# Mutating a nanobody against a Pseudomonas DUF3077 protein

The target, a DUF3077 domain-containing protein from Pseudomonas: MSFDDSEPVDNANHVAVLQVELATTLLRREWKKVLQAIERAPNQKMLVHTASVAHGFALGLLAGEIITTRGYQAMTALISKAELMMHAELSSKSK

The starting nanobody (VHH): EVQLVESGGGVVQPGGSLRLSCVASRIDVDLSVMAWYRQTPGNQRDWLATILFAGTTRYADSVKGRFTVSRDNAKNTVYLQMNSLRPEDTALYYCRDTLRGYWGQGTLVTVSS

Modelled complex:
Amino acid sequence: MSFDDSEPVDNANHVAVLQVELATTLLRREWKKVLQAIERAPNQKMLVHTASVAHGFALGLLAGEIITTRGYQAMTALISKAELMMHAELSSKSK
Amino acid sequence: EVQLVESGGGVVQPGGSLRLSCVASRIDVDLSVMAWYRQTPGNQRDWLATILFAGTTRYADSVKGRFTVSRDNAKNTVYLQMNSLRPEDTALYYCRDTLRGYWGQGTLVTVSS
């Protein structure tokens, strides 16, 4: 089964997940802020909130045509991986 | 393509120090969760240290107090400062972009008299 001419399905996650390219310093700074907020969440409720804000940021950029669908998929994959990692961290501390 | 290139490995006496570097391309190290691992022959890779988005660090108990992870965002580089090295620290050392799952090629550290 051939996936495509240049980027097979197995490699599509490699390209889409890995590269978030934002055109302005302000966009890059705000993207950094939403990711850092996930790290700083003090509990599971705030983790869900900060991840939701980050997802809203990415969706807004997609809706405004500031990023492509590939860029959006990369951002959401990174947000979800960060949320899962912090969820495990907070769970190990206490319940 | 994301590339992680480790360097700074070598041969050092017990009690000595080394600083490893991991230079990243096509990602920003402060927009990922970067980690150091090591591997000895016949064993799986062991986690050593992690540095998070805002600079929070975590360490495995086996290296806590001896190893320090840091980064220089301007150089897009993550460091592992290794002090008080022991023969059991002899291993191939890897940098990892934990969020994307990428590994570097590794740099060899040998601690022996």

The site was mostly helical. One stretch of the target supplied W31, K32, L35, Q36, E39 and R40, and another supplied L78, K81, A82, M85, M86 and E89. Target loops added D4, V17, L18 and Q19.

Numbering runs sequentially along each chain, without an antibody scheme. Every structure and outcome here was computed, not measured in an assay. A script chose the mutations, and each variant was compared with the current lead, initially the starting nanobody.

## Trial 1: D30Y/L52K

In CDR1, D30 formed a salt bridge with the target's K32, while L52 in CDR2 rested against the target's E39. With D30Y/L52K, the nanobody was predicted to bind far less readily. It had no reliable placement on the target, so neither new side chain could be assessed.

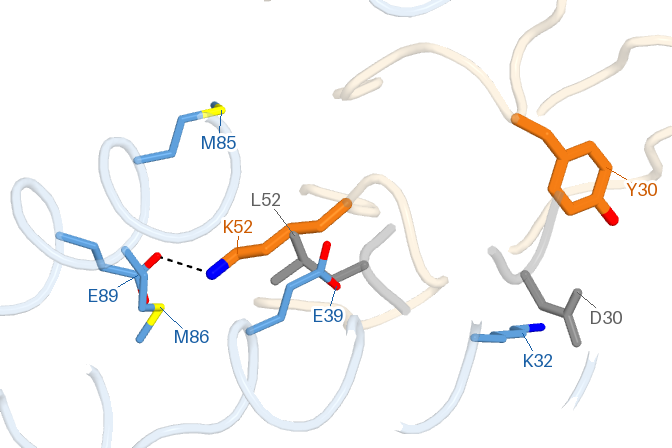
D30Y/L52K near target K32, E39 and E89, with old side chains in gray, new ones in orange and target residues in blue. Dashes in these pictures mark polar contacts in a single prediction; the description keeps to bonds found in a majority of the models.

## Trial 2: L31I/L52H

L31 in CDR1 lay against the target's K32 and L35, and L52 against its E39. Upon L31I/L52H, the modelled complex formed less readily. H52 still met E39, but I31 kept only K32, and the pose shifted, bringing the binder's Y37 and W47 to target E7 and D5. Losing the hydrophobic contact with L35 may have outweighed those additions.

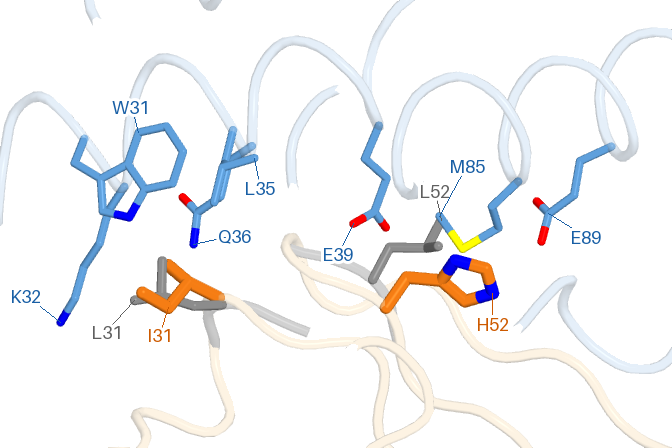
L31I/L52H beside target K32, L35 and E39.

## Trial 3: I27T/R100K

I27 in CDR1 had no consistent partner. R100 in CDR3 touched the target's L18 and L78 and hydrogen-bonded to the L18 backbone. The predicted outcome for I27T/R100K was a large loss, with the binding position unresolved. Lysine keeps the charge but lacks arginine's flat, hydrogen-bonding tip, which may have mattered here.

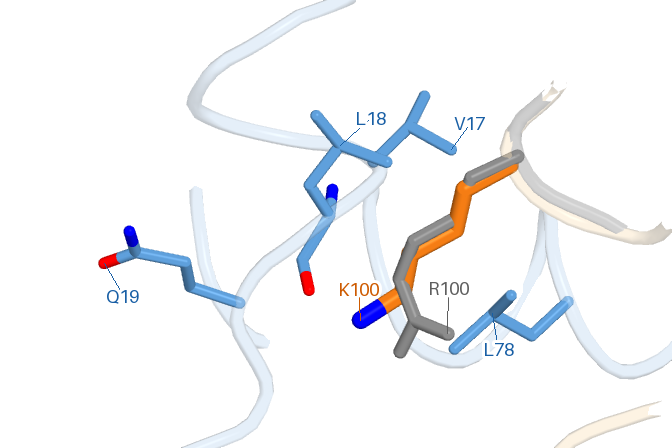
R100K near target L18 and L78, overlaid on the earlier design's pose.

## Trial 4: L31T/L99V

L31 contacted the target's K32 and L35, while L99 in CDR3 sat against its L78 and K81. L31T/L99V appeared strongly unfavorable to predicted binding, and no dependable pose emerged. Both replacements are shorter than leucine and branch near the backbone, so either might have fallen short of the helical surface.

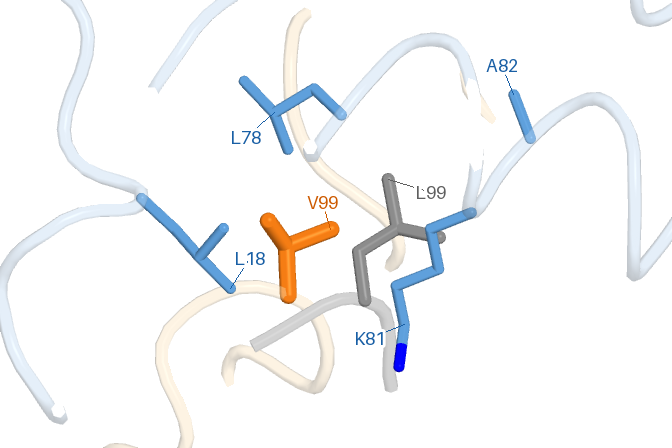
L99V among target L78, K81 and A82.

## Trial 5: L31K/L99I

The same leucines changed again, L31 from its place on target K32 and L35, and L99 from target L78 and K81. Carrying L31K/L99I, the nanobody was expected to bind much less readily, and its placement was uncertain. Lysine would bring a positive charge close to K32, although isoleucine's different branching could also have been responsible.

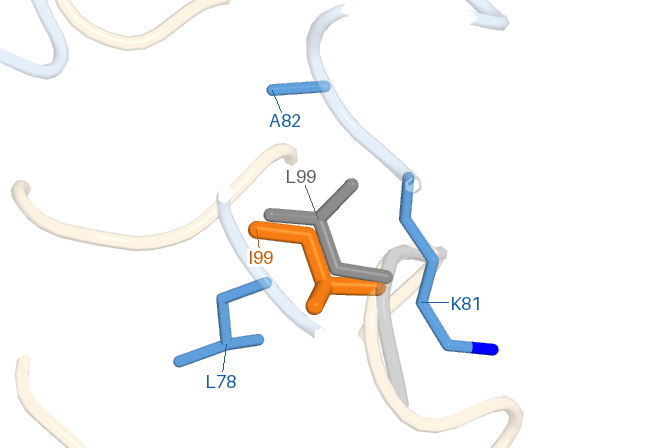
L99I near target L78, K81 and A82, overlaid on the earlier design's pose.

## Trial 6: L52S/T56D

Both CDR2 residues met the target's E39, L52 by packing and T56 through hydrogen bonds, one involving backbone. After L52S/T56D, the computed complex formed far less readily and lacked a trustworthy geometry. Aspartate would put a negative charge beside the glutamate, while serine would offer it little surface.

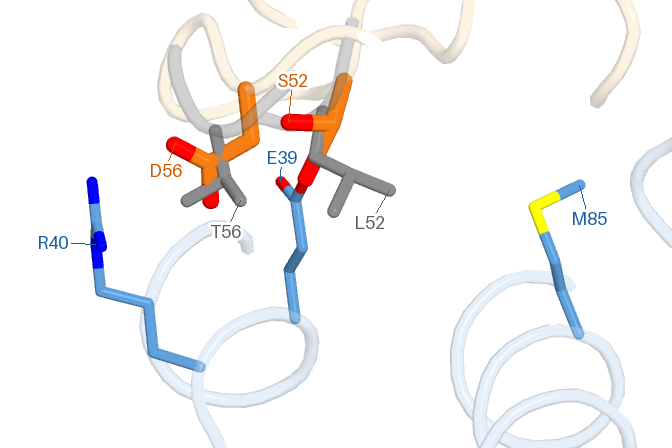
L52S/T56D around target E39, R40 and M85.

## Trial 7: D30E/L52K

D30 was paired by charge with the target's K32, and L52 leaned on its E39. Against the current lead, D30E/L52K was a large predicted gain, and both mutations were carried forward.

In a shifted pose, E30 touched K32 without the salt bridge. K52 kept E39, reached the target's M85 and formed a salt bridge with its E89. Lysine plausibly suited this spot because its hydrocarbon stem could lie along methionine while its charged tip met glutamate. Trial 1 differed only in having tyrosine at position 30, so that residue also mattered: the aromatic ring was apparently much less welcome than glutamate.

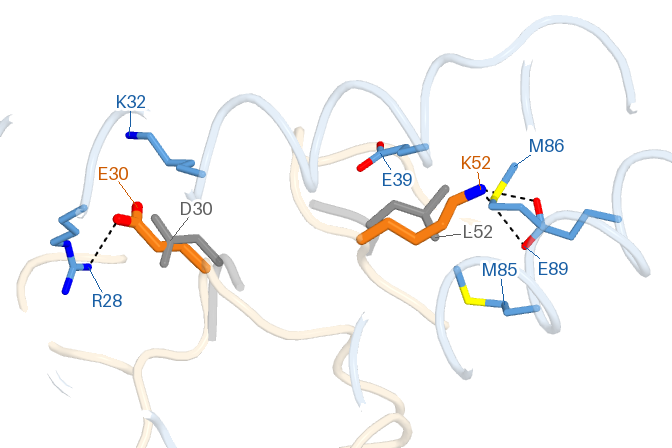
D30E/L52K with target K32, E39, M85 and E89.

## Trial 8: I27L/A54Y

I27 had no regular contact, whereas A54 in CDR2 nestled against the target's Q36 and made a backbone hydrogen bond with its E39. I27L/A54Y seemed highly unfavorable to modelled binding, leaving no credible pose. A tyrosine ring may not have fitted where the backbone ran so near the helix.

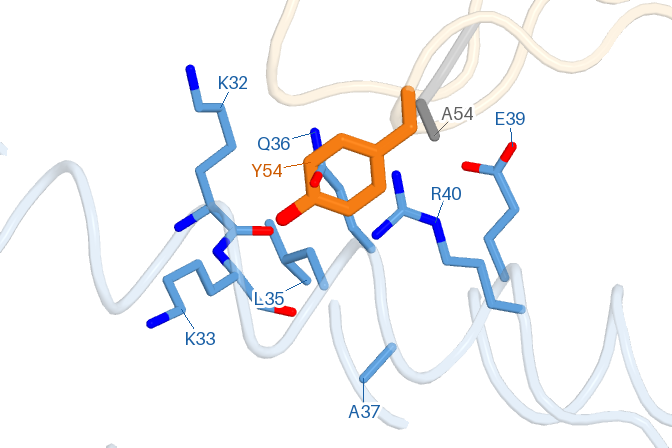
A54Y near target Q36, E39 and R40, overlaid on the earlier design's pose.

## Trial 9: R26N/F53N

R26 in CDR1 only grazed the target's Q19. F53 in CDR2 spanned target L35, Q36, E39 and A82, with a backbone hydrogen bond to E39. With R26N/F53N, the nanobody was predicted to bind far less readily and could not be placed reliably. The likelier cause was F53N, since a small polar amide cannot cover the nonpolar surface that a phenyl ring does.

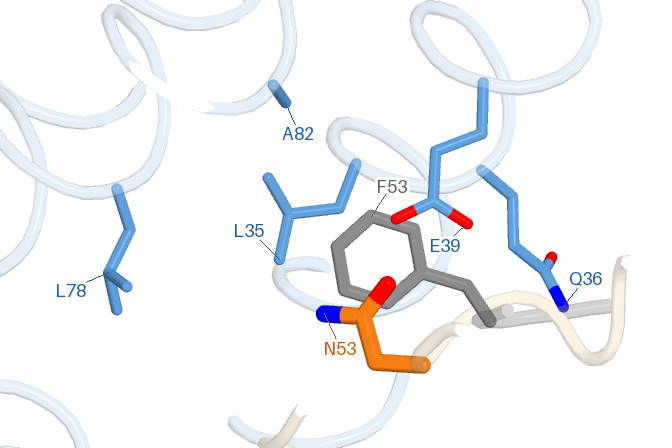
F53N among target L35, Q36, E39 and A82.

## Trial 10: L31D/L99Y

L31 rested on the target's K32 and L35, and L99 on its L78 and K81. Upon L31D/L99Y, the modelled complex formed less readily. The nanobody adopted a different pose, with D31 salt-bridged to K81 and Y99 against K81 and the target's M85. The new charge pair apparently did not compensate for leaving the hydrophobic L35 and L78.

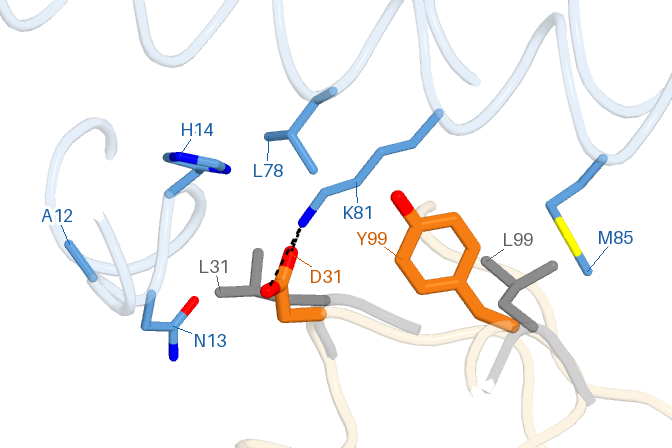
L31D/L99Y near target L78, K81 and M85, with the old binder laid onto the new pose.

## Trial 11: K52Y/Y102R

K52 touched the target's E39 and M85 and bridged to its E89, while Y102 in CDR3 lay on target V17. The computed outcome for K52Y/Y102R was a heavy loss. The pose shifted, and R102 found no lasting partner. Y52 contacted E39 and the target's M86 and hydrogen-bonded to E89. That neutral bond was probably a poor substitute for the salt bridge, though the arginine may have contributed.

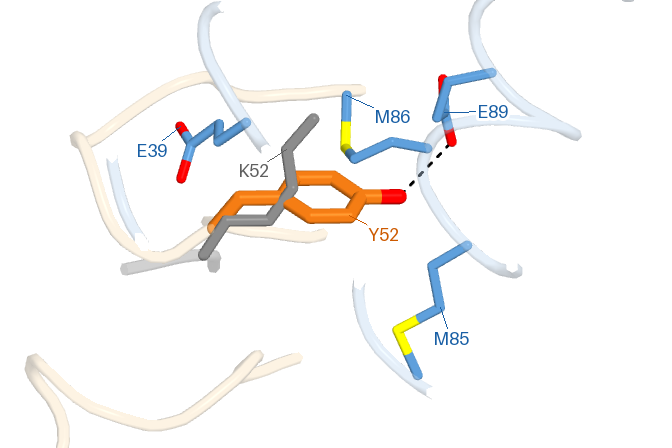
K52Y beside target E39, M85, M86 and E89.

## Trial 12: R26G/L99E

R26 brushed the target's Q19, and L99 pressed against its L78 and K81. R26G/L99E looked very unfavorable to predicted binding, and the pose was undetermined. Glutamate might pair with K81 in principle, but it is a poor neighbor for L78. Glycine could also have loosened CDR1.

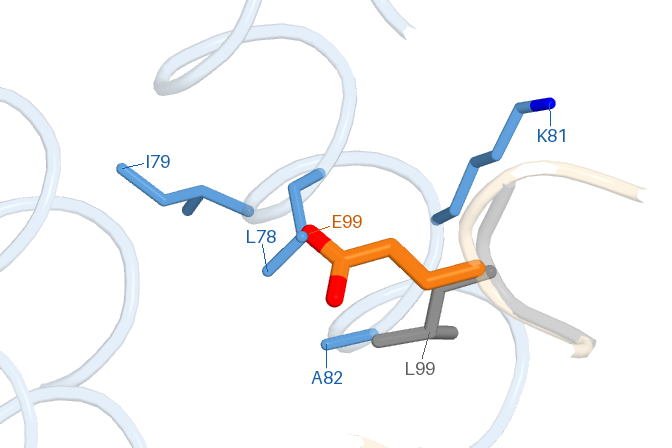
L99E near target L78, K81 and A82, overlaid on the earlier design's pose.

## Trial 13: R100K/G101Y

In the current lead, R100 contacted the target's L78, and its CDR3 neighbor G101 had no stable partner. Bearing R100K/G101Y, the nanobody was expected to bind much less readily, with no convincing placement. This echoed trial 3 and cast more suspicion on R100K, but replacing glycine with tyrosine could itself have distorted the loop.

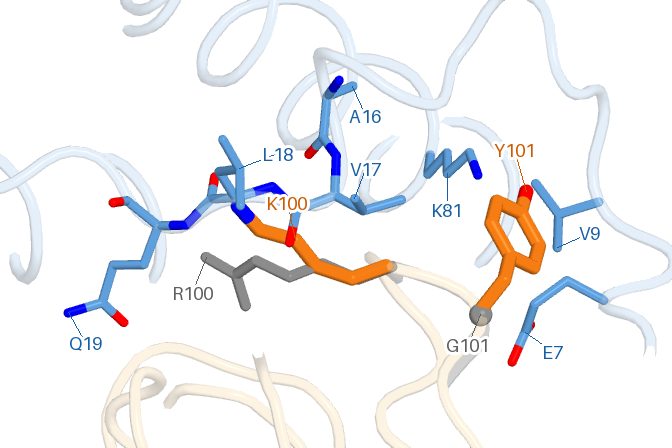
R100K/G101Y near target V17, L18 and Q19, overlaid on the earlier design's pose.

## Trial 14: E30Q/Y102L

E30 lay against the target's K32, and Y102 against its V17. After E30Q/Y102L, the predicted complex formed more readily, and this variant became the current lead.

The pose shifted. Q30 kept the K32 contact and added a hydrogen bond to it, suggesting that a neutral amide could serve this lysine without an opposite charge. L102 had no persistent contact, so the tyrosine's hold on V17 was apparently dispensable. Neither mutation was tested alone, and the credit could not be divided.

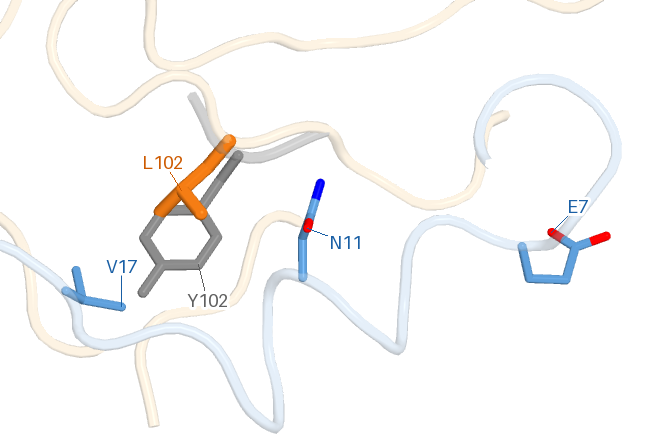
Y102L near target E7, N11 and V17.

## Trial 15: L99F/L102D

L99 now fitted against the target's L78, K81 and A82, while L102 had no regular partner. Relative to the current lead, L99F/L102D was a large predicted loss, without a well-defined pose. Phenylalanine is hydrophobic but may have been the wrong shape for this patch. Aspartate's effect on the loop could not be separated out.

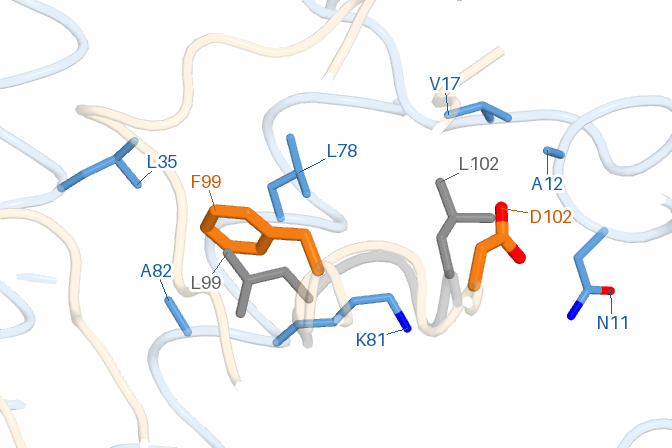
L99F/L102D near target V17, L78, K81 and A82, overlaid on the earlier design's pose.

## Trial 16: F53Y/L99T

F53 covered the target's L35, Q36, E39 and A82, and L99 its L78, K81 and A82. F53Y/L99T appeared strongly unfavorable to computed binding, and the nanobody's position was unclear. The added hydroxyl at 53 may have lacked room or a partner, while threonine at 99 would offer less nonpolar surface.

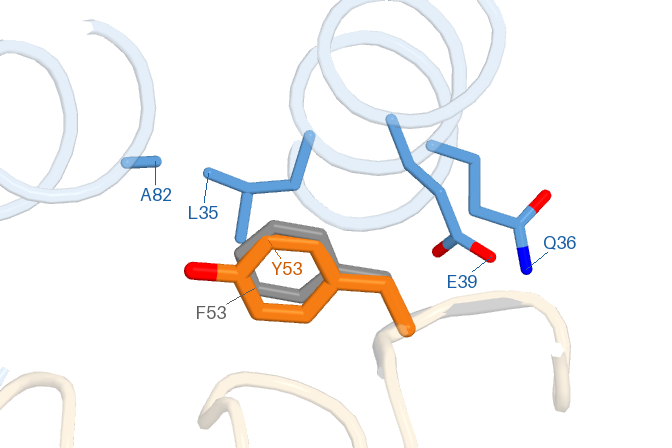
F53Y near target L35, Q36, E39 and A82, overlaid on the earlier design's pose.

## Trial 17: A54S/G101A

A54 touched the target's Q36 and made a backbone hydrogen bond with its E39, while G101 had no consistent contact. With A54S/G101A, the nanobody was predicted to bind less readily.

S54 kept the backbone bond and added another hydrogen bond to E39, but no longer lay against Q36. A101 found no partner. The pose shifted and the binder's K52 lost the target's M85, so the extra bond may have come at the expense of packing.

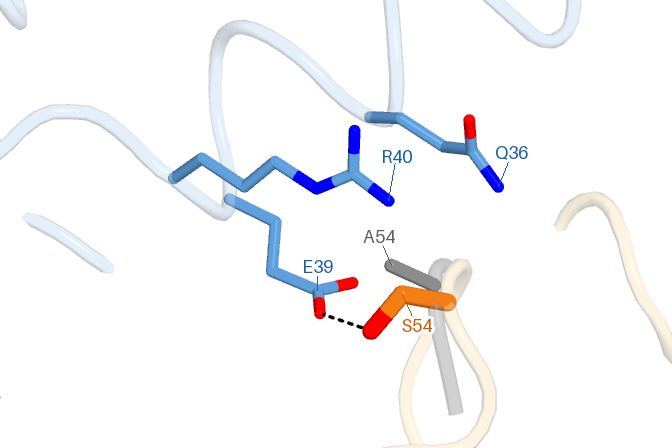
A54S beside target Q36, E39 and R40.

## Trial 18: A54R/G101T

The same positions changed again, A54 beside target Q36 and E39, and G101 without a steady partner. Upon A54R/G101T, the modelled complex formed far less readily, and no pose could be trusted. Arginine might complement E39, but its bulk may have been too much here. Threonine could also have restricted a loop that relied on glycine's flexibility.

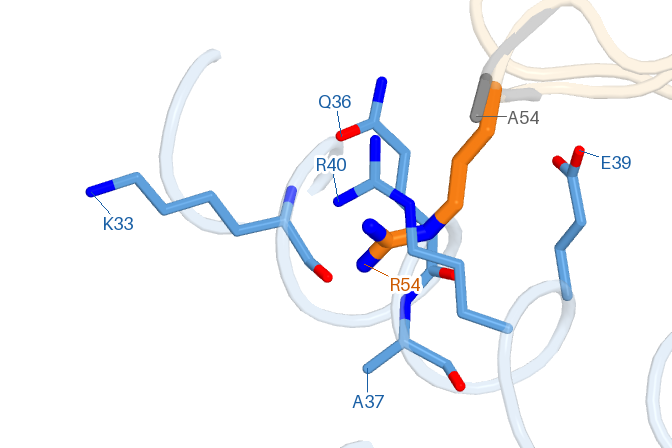
A54R near target Q36, E39 and R40, overlaid on the earlier design's pose.

## Trial 19: K52L/R58Y

K52 and R58, both in CDR2, each formed a salt bridge with the target's E89, and K52 also touched its E39 and M85. The predicted outcome for K52L/R58Y was a large loss. In a different pose, L52 met target L35 and E39, and Y58 moved to target L78 and K81. Removing both positive partners of E89 probably released an anchor that oriented the nanobody.

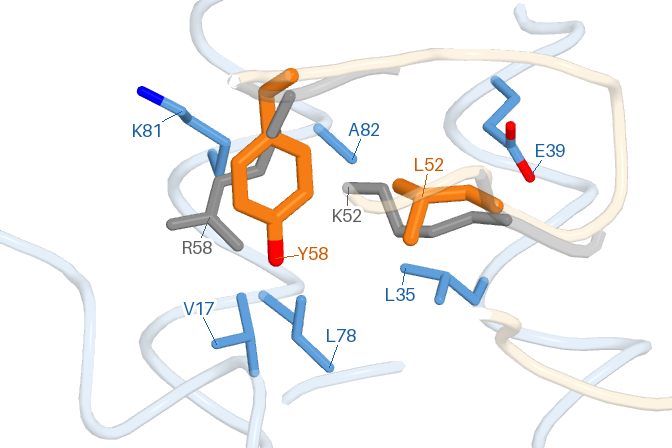
K52L/R58Y near target L35, E39, L78 and K81, with the old binder laid onto the new pose.

## What this target wants

The best design overall came from trial 14 and carried D30Q/L52K/Y102L. It was predicted to bind far better than the start, with a confidently modelled interface.

Its sequence: EVQLVESGGGVVQPGGSLRLSCVASRIDVQLSVMAWYRQTPGNQRDWLATIKFAGTTRYADSVKGRFTVSRDNAKNTVYLQMNSLRPEDTALYYCRDTLRGLWGQGTLVTVSS

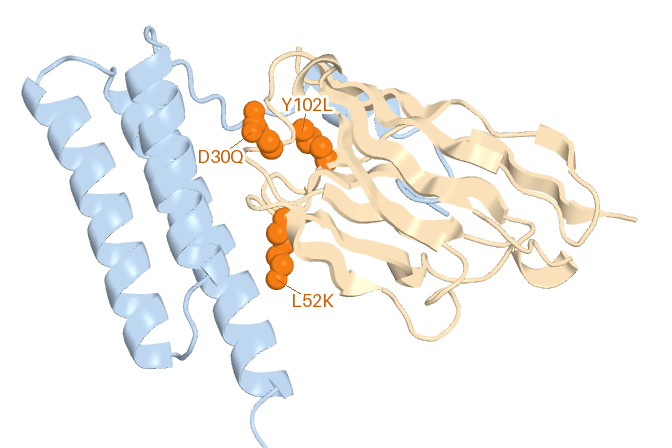
The final complex, with the target in pale blue, the binder in pale orange and side chains that differ from the start as orange spheres.

Because mutations came in pairs, most preferences at single positions are inferences. In CDR2, the predictions favor positive side chains at 52 and 58 facing the target's E89, with lysine at 52 also reaching its M85. They favor phenylalanine at 53 across target L35, Q36 and A82, and a small alanine at 54. Together with T56, those two residues hydrogen-bonded to the target's E39, largely through backbone.

In CDR1 and CDR3, the predictions favor leucine at 31 against target K32 and L35, and leucine at 99 against target L78, K81 and A82. Every variant replacing either fared worse, even with another hydrophobic residue. Glutamine suited position 30 beside the target's K32, and arginine suited 100 at the target's L18 backbone and L78. The binder's V33 on target M85, and its V2 on target V17 and Q19, completed the interface but were never varied.

The predictions argue against tyrosine at 30, bulk at 54, an acid at 56, replacing G101 and removing the positive charges around the target's E89. They also discourage trading close nonpolar packing for an extra hydrogen bond or salt bridge.